# Side-chain choices in a minibinder against Rex

The target is the bacterial redox-sensing transcriptional repressor Rex: MLYKSISTQALRRLPIYLNYLKSLPKDKVVNISATTIAEALKLNDVQVRKDLALISTGGRPKIGYITRNLIADIEKYLGFDNADSAILVGVGDLGRALLSYDGFSKYGLTIVAAFDSDEAMIGSTIFGKKVLAADKLKDLCNRMKVRIGILTVPPTEAQITCNSMIESGILAIWNFTPVPLTVPDHILIQNEDMAFSLAKLSKDLTESMRKNHCNT

The starting minibinder has 71 residues: SNDFIILGGISINSGELMGHLIFEMLKKLSPEEARMFIKLAKRRFSKSELEGLREVAKKNNKKLFEIFESV

Computed backbone of the complex, before any changes:
């Protein structure tokens, strides 16, 4: 673990810088200045300069930062690396399928625990992952410094669960629900349409089996 | 190859993951249901996703793999 004690406000700003930097055309923006970042994000350039100086020594007067190196410096400071830990909330059919996928480890992602509100699930071990009560999320994430959350709850629970993840210190959410999430600017969201595609296929199956049954 | 990226810089092959997710649904179906499901999947999903499904079925479930090849 490499991050030092950082201010809550810096923790909120660094992901915003990271998201902006990753959106830039990689072959055209080789260098970038704190002033350019501040202007693009409508932030105070003195504050941006101080934040970047805290996390990187690569800033050069009049030249700025090498964009790729600054991205790496921010990622390292936030505690992101190739062996990142994640938690998963929602152990329904999709959640269980994700827990059973052994390919995550070869890409450097480890799901360390799952969470559910259903008492039938709590206390079980599924594919080597313990299922904990949802109210244990904050304690586990703080203790283990987990910053990635996988969201697979029903649509009606998506925003509330997302808010709970954020309050637990999660910085990056992999959203498998069809719900557009409302989050503070420092939260990184990756939306997936896989759940919608699977649900549509399941509905088409039910329709096709009903037609075949009726025709007999 | 890396069709989506998790916000920690982790790159995951979406075809492999989708193939796995489809396979997990297939395991819960009767053979009649599985055959229809695979027909529908072949119409809906990309070549990469279907190859992911073929490979996971080949390794883990001979009956489902034979159904996949037959439709």
């Amino acid at each position: 673990m490499l991050y030092k004690s950082i201010s809550t406000q810096a923790l909120r700003r660094l992901p915003i810088y990271l998201n902006y930097l990753k959106s830039l055309p990689k072959d055209k923006v080789v260098n970038i200045s704190a002033t350019t970042i501040a202007e693009a994000l409508k932030l105070n350039d003195v504050q941006v300069r101080k934040d970047l100086a805290l996390i990187s020594t690569g800033g050069r007067p009049k030249i700025g930062y090498i964009t790729r190196n600054l991205i790496a410096d921010i990622e390292k400071y936030l505690g992101f690396d190739n062996a990142d830990s994640a938690i998963l909330v929602g152990v329904g059919d999709l959640g269980r399928a994700l827990l059973s996928y052994d390919g995550f480890s070869k890409y450097g992602l480890t799901i360390v625990a799952a969470f559910d509100s259903d008492e039938a699930m709590i206390g079980s071990t599924i594919f080597g992952k313990k299922v904990l009560a949802a109210d244990k999320l904050k304690d586990l994430c703080n203790r283990m410094k987990v910053r990635i959350g996988i969201l697979t709850v029903p649509p009606t629970e998506a925003q509330i669960t997302c808010n709970s993840m954020i309050e637990s210190g999660i910085l990056a959410i992999w959203n498998f629900t069809p719900v557009p999430l409302t989050v503070p600017d420092h939260i990184l969201i990756q939306n997936e349409d896989m759940a919608f595609s699977l649900a549509k296929l399941s509905k088409d199956l039910t329709e096709s089996m009903r037609k075949n049954h009726c025709n007999t | 190859s890396n069709d989506f990226i998790i916000l920690g810089g982790i790159s995951i092959n979406s075809g492999e993951l989708m193939g796995h997710l489809i396979f997990e649904m297939l395991k819960k179906l009767s053979p009649e249901e599985a055959r229809m499901f695979i027909k529908l999947a072949k119409r809906r999903f990309s070549k990469s996703e279907l190859e992911g499904l073929r490979e996971v079925a080949k390794k883990n479930n001979k009956k489902l793999f034979e159904i996949f090849e037959s439709v």

The site is largely helical and hydrophobic. Two binder strands sit by the target's Trp174 and Tyr107, helix 1 lies against Ala97, Tyr101 and Leu198, and helix 2 follows Leu201, Leu205 and Met209. Every residue numbered above 71 here belongs to Rex, and the rest to the binder.

All structures and binding outcomes come from computation, not measurement. Each mutant is built on and compared with the baseline, meaning the best design so far.

## The strands and nearby helix positions

The I5Y/M25R edits are thought to leave the binder about as able to bind Rex, so the baseline stays. On strand 1, Tyr5 only grazes the target's Gln190, as isoleucine does. On helix 1, Arg25 trades methionine's packing on Leu198 for a hydrogen bond to Ser202, possibly an even exchange.

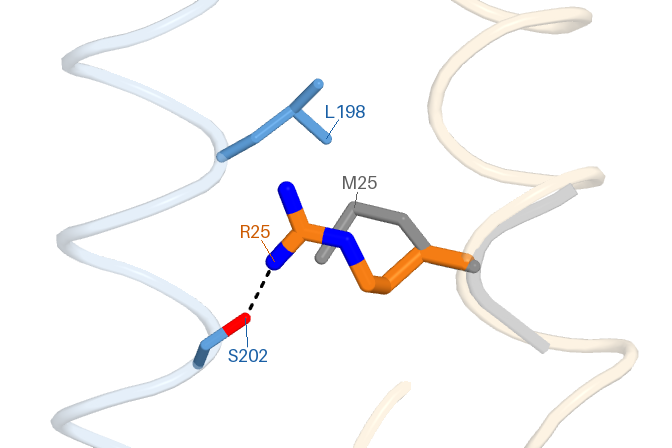
M25R is shown beside Leu198 and Ser202, with the old side chain gray, the new one orange and target residues blue. Each close-up shows one of several predicted models, with close polar atoms joined by dashes; some don't hold up in repeat predictions, and the text doesn't count them.

Versus the baseline, F4L/L7P is probably an equally good binder, and it is not kept. Shrinking Phe4 retains the target's Glu192 but gives up Trp174 and Met194. Pro7 keeps Ala172 and swaps Leu188 for Trp174 and Gln190, so one strand 1 position may compensate for the other.

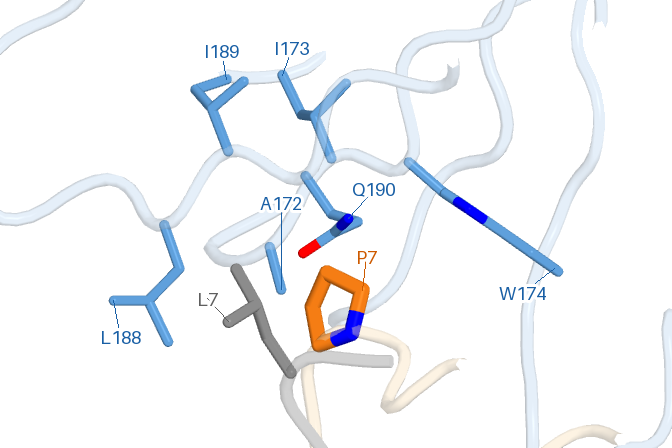
L7P is shown with the target's Ala172, Trp174, Leu188 and Gln190.

Scoring I5E/I12W suggests far poorer binding. On strand 2, Ile12 nestles among the target's Phe104, Tyr107 and Trp174, whereas tryptophan keeps only Tyr107. Glu5 finds no steady partner, the pose shifts, and the binder's Phe4 and Ile6 leave Trp174. The indole may be too bulky for this aromatic cluster, though the new charge could also contribute.

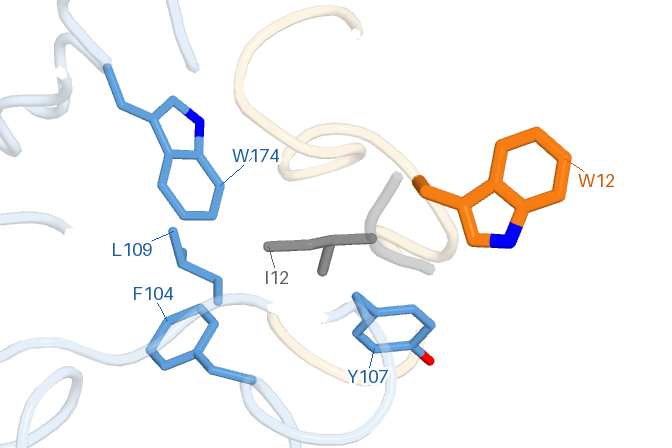
I12W is shown with the target's Phe104, Tyr107 and Trp174.

The G8A/L40F mutant should bind far less avidly than the baseline. Ala8 adds a loop contact with the target's Ala83. On helix 2, Phe40 keeps Leu205 and exchanges Asp204 for Leu201 and Ser208. Phe4 and Ile6 again lose Trp174, although Ile5 picks it up. Losing glycine's flexibility or adding a ring could be displacing the strand.

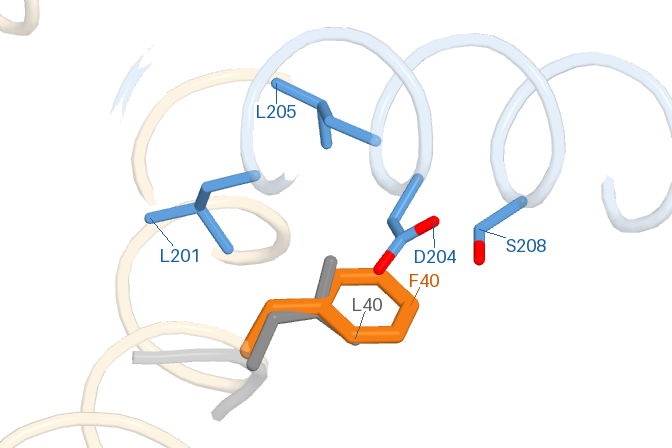
L40F is shown with the target's Leu201, Asp204, Leu205 and Ser208.

The binder bearing I10K/R44V is predicted to underperform the baseline badly. On strand 2, Lys10 forms a salt bridge with the target's Asp84 but abandons isoleucine's packing on Tyr107 and Leu109. On helix 2, the short Val44 loses arginine's contact with Lys200 and its salt bridge to Asp204. The new ion pair apparently cannot cover these losses.

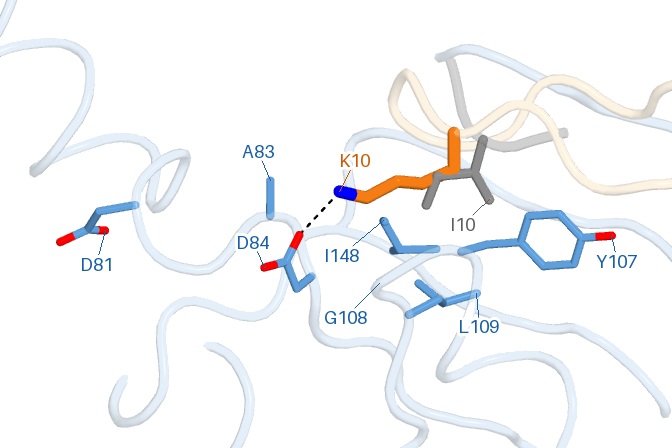
I10K is shown with the target's Asp84, Tyr107 and Leu109.

The I12M/L17F edits are thought to leave the binder much less able to bind. Met12 keeps isoleucine's aromatic partners, while Phe17 on helix 1 gains the target's Leu98, Phe104 and Phe176 and loses Met194. Elsewhere, the binder's Glu16 loses its hydrogen bond to Tyr107, Ile6 leaves Trp174 and Met18 leaves Leu198. Extra local packing may come at the neighbors' expense.

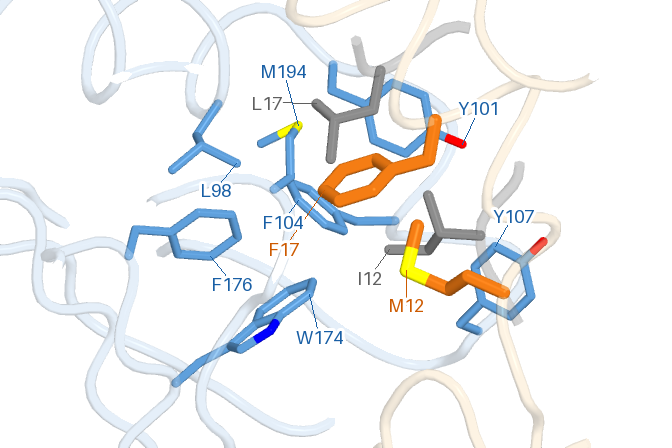
L17F and I12M are shown with the target's Leu98, Tyr101, Phe104, Tyr107 and Trp174.

## The faces of the two helices

Versus the baseline, K28L/E33Q is probably the weaker binder. Leu28 on helix 1 still touches the target's Asp93 but cannot make lysine's salt bridge. On helix 2, Gln33 loses glutamate's packing on Met209 and merely brushes Leu205. Placing a hydrocarbon where a positive charge meets a carboxylate is a plausible cost.

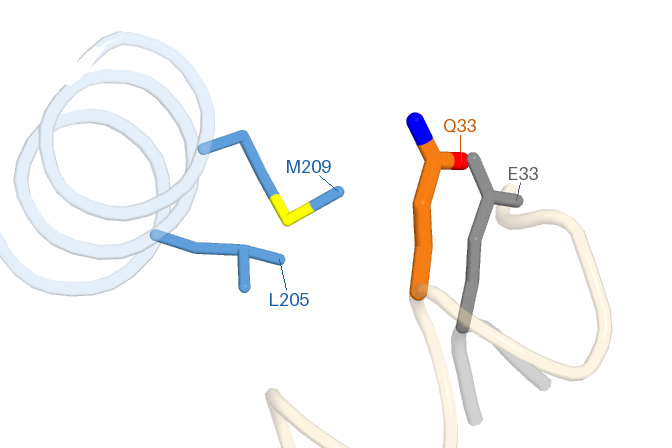
E33Q is shown with the target's Leu205 and Met209.

Scoring N13P/E24K suggests much poorer binding. Pro13 on strand 2 rests against the target's Tyr107, which asparagine hardly reaches. Lys24 on helix 1 keeps Ala97 but reverses the charge. Packing rearranges: despite some new contacts, the binder's Ile10 loses Tyr107, Leu17 loses Met194 and Leu21 loses Leu198. This mutant alone cannot separate the two edits.

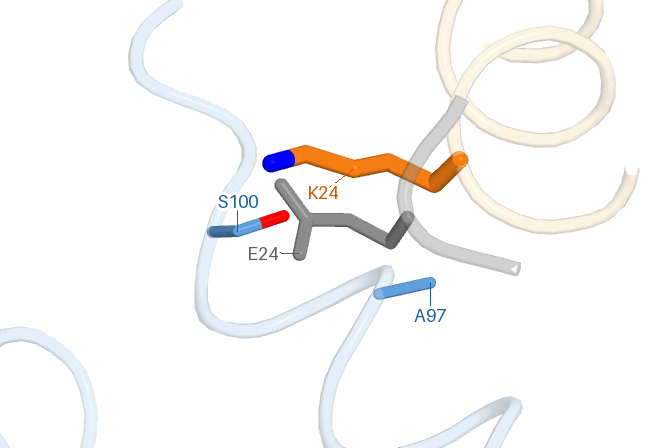
E24K is shown with the target's Ala97 and Ser100.

The E24Y/E33D mutant should bind far less avidly than the baseline. Tyr24 spreads beyond Ala97 onto the target's Arg96, Ser100 and Phe127. Asp33 still touches Met209, although the binder's Met36 no longer does. The contacts do not explain so large a drop.

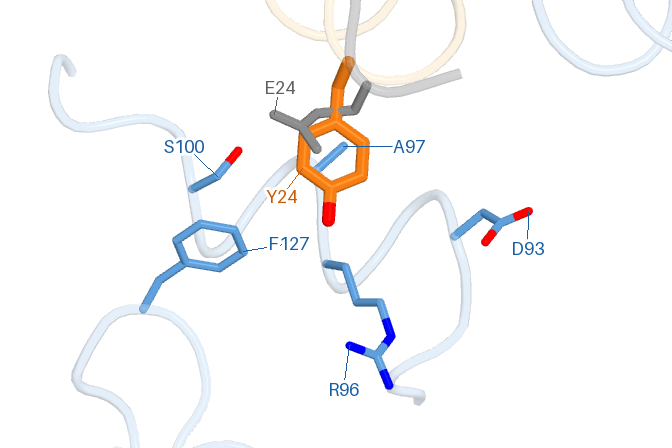
E24Y is shown with the target's Arg96, Ala97, Ser100 and Phe127.

The binder bearing N13P/F37M is predicted to outperform the baseline, and it becomes the new one. Pro13 again meets the target's Tyr107 as Ile10 leaves it. On helix 2, Met37 retains phenylalanine's partners, Leu201 and Leu205, and the binder's Ile22 gains Leu201. Flexible methionine may let the helices settle more closely, but neither edit is tested alone. Proline is evidently tolerated here, which casts suspicion on E24K in the earlier pair.

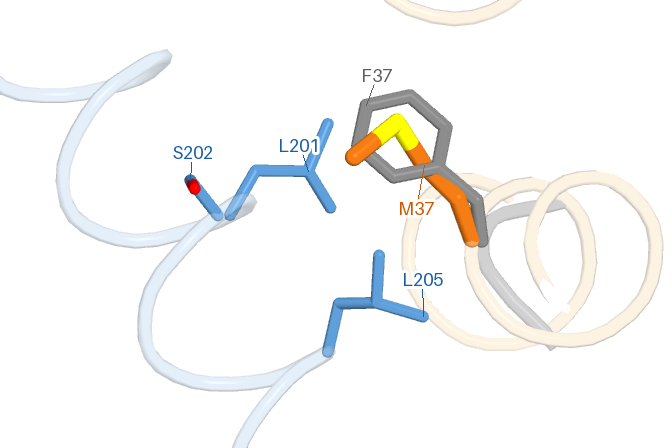
F37M is shown with the target's Leu201, Ser202 and Leu205.

## The hydrophobic center and its flanks

The I12L/L40F edits are thought to leave this new baseline less able to bind. Leu12 holds the target's Tyr107 but loses Phe104 and Trp174, while Phe40 keeps Asp204 and Leu205 and adds Ser208. Leucine and isoleucine are the same size, so shape may matter at position 12, although L40F now appears in two predicted declines.

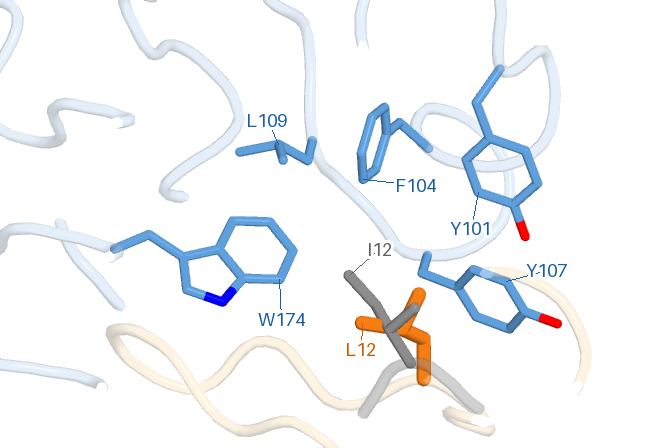
I12L is shown with the target's Phe104, Tyr107 and Trp174.

Versus the baseline, L21Y/R44L is probably a far weaker binder. Leu21 on helix 1 sits among the target's Leu94, Ala97, Leu98, Met194 and Leu198. Tyrosine loses Leu98 and Met194, and the neighboring Met25 comes off Leu198 and Ser202. Leu44 removes a like charge near Lys200 and adds Leu201. A large ring with a hydroxyl may suit the greasy patch poorly, though losing arginine could matter too.

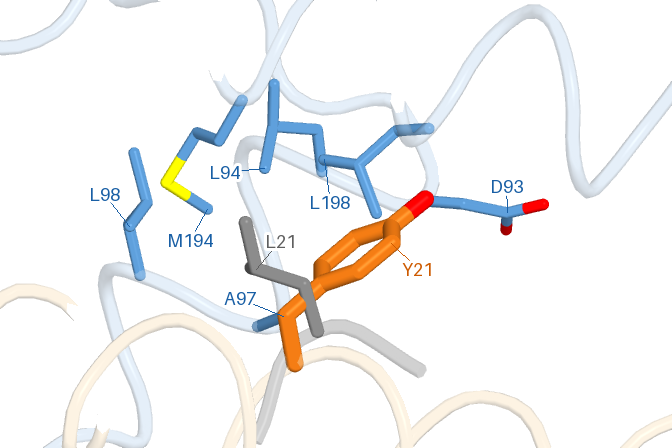
L21Y is shown with the target's Leu94, Ala97, Leu98, Met194 and Leu198.

## Strand 1 and the helix edges

Scoring L7I/H20F suggests essentially unchanged binding, so the baseline stays. Ile7 keeps the target's Ala172 and adds Trp174. On helix 1, Phe20 preserves packing against Ser100 and Tyr101 but cannot make histidine's hydrogen bonds to Ser100 and the Ala97 backbone. A gain and a loss may be canceling.

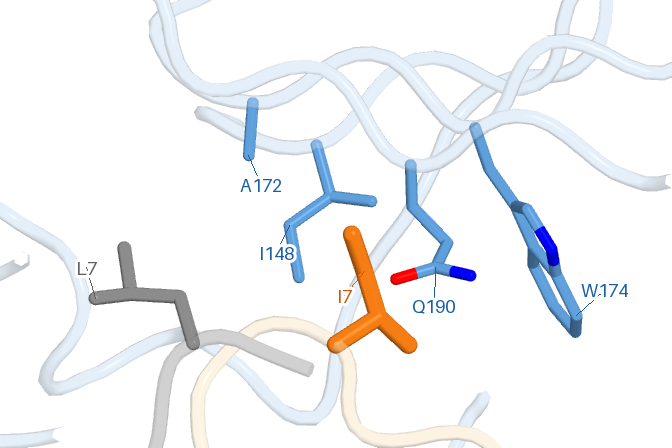
L7I is shown with the target's Ala172 and Trp174, the old binder laid onto the new pose.

The I5K/H20D mutant should bind far less avidly than the baseline. It yields no reliable model of the complex, so its contacts are unknown. In the baseline, Ile5 only skims the target's Gln190, whereas His20 both packs and hydrogen-bonds. That makes replacing the ring with a short, charged aspartate the likelier problem.

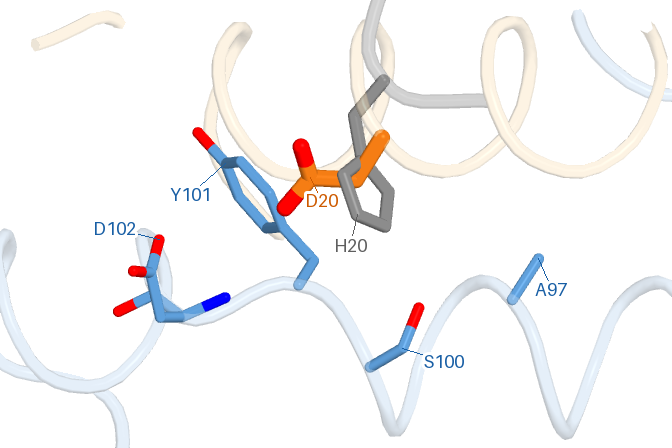
H20D is shown with the target's Ala97, Ser100 and Tyr101, the mutant laid onto the earlier design's pose.

The binder bearing L7I/K42R is predicted to outperform the baseline, and both edits are carried forward. Ile7 again adds the target's Trp174, and the binder's Ile10 gains Gly108. Position 42 on helix 2 has no lasting contact with Rex as either lysine or arginine. Beta-branched isoleucine suits a strand, and its extra packing is a plausible cause, though Arg42 could help indirectly.

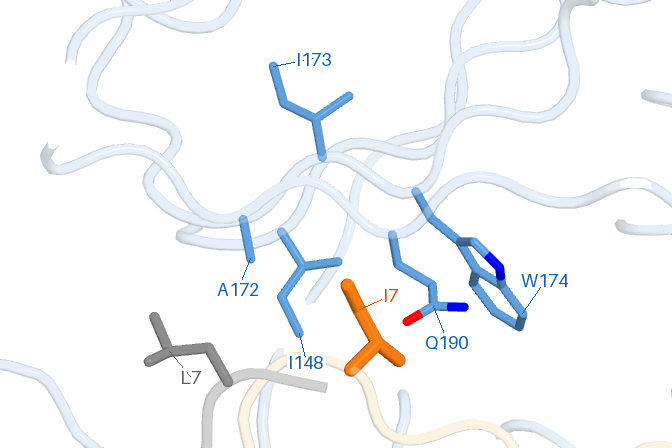
L7I is shown with the target's Ile148, Ala172 and Trp174, the old binder laid onto the new pose.

The E33M/L40N edits are thought to leave the binder far less able to bind, and they are dropped. This mutant cannot be placed on Rex with confidence. In the baseline, Glu33 lies against the target's Met209, and Leu40 against Asp204 and Leu205. Polar asparagine may be a poor substitute beside Leu205, but there are no new contacts to confirm it.

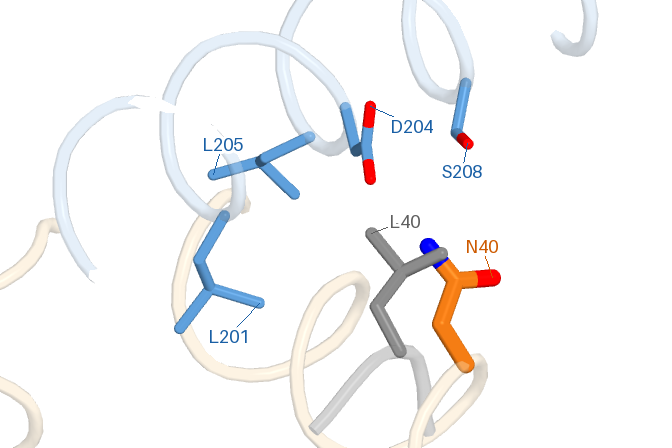
L40N is shown with the target's Asp204 and Leu205, the mutant laid onto the earlier design's pose.

## The whole interface

The best design carries L7I, N13P, F37M and K42R and is predicted to bind far better than the start: SNDFIIIGGISIPSGELMGHLIFEMLKKLSPEEARMMIKLARRRFSKSELEGLREVAKKNNKKLFEIFESV

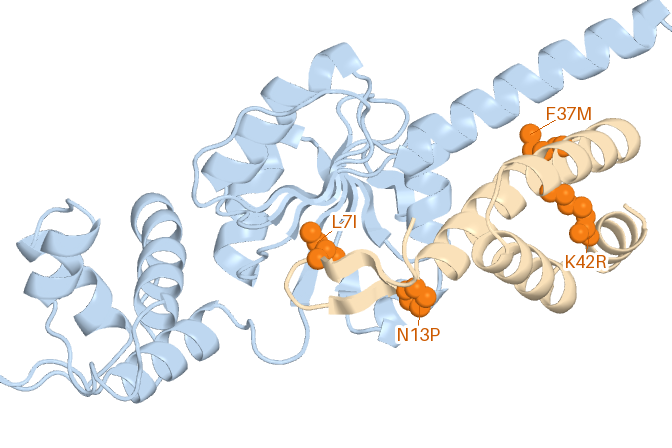
The final complex is shown with Rex pale blue, the binder pale orange and side chains that differ from the start as orange spheres.

The predictions favor a continuous face of medium-sized hydrophobic side chains. On the binder's strands, that means isoleucine at 7 against Ala172 and Trp174, at 10 against Leu109, and at 12 among Phe104, Tyr107 and Trp174, with Pro13 beside Tyr107. Leu17, Met18, Leu21 and Met25 cover the target's central patch around Met194 and Leu198, while Met36, Met37 and Leu40 gather around its Leu205.

Around that face, the favored design keeps polar partners: Glu16 for the target's Tyr101 and Tyr107, His20 for Ser100, Lys28 for Asp93 and Arg44 for Asp204. It also retains Gly8, Glu24 and Glu33, and phenylalanine appears tolerable at 20.

Because the edits come in pairs, the warnings are tentative. The predictions disfavor large rings at binder positions 12, 17, 21 and 40, charges at 5 and 10, aspartate at 20 and asparagine at 40. They also disfavor many mutants that gain contacts locally while pulling other binder residues off Trp174 or Leu198.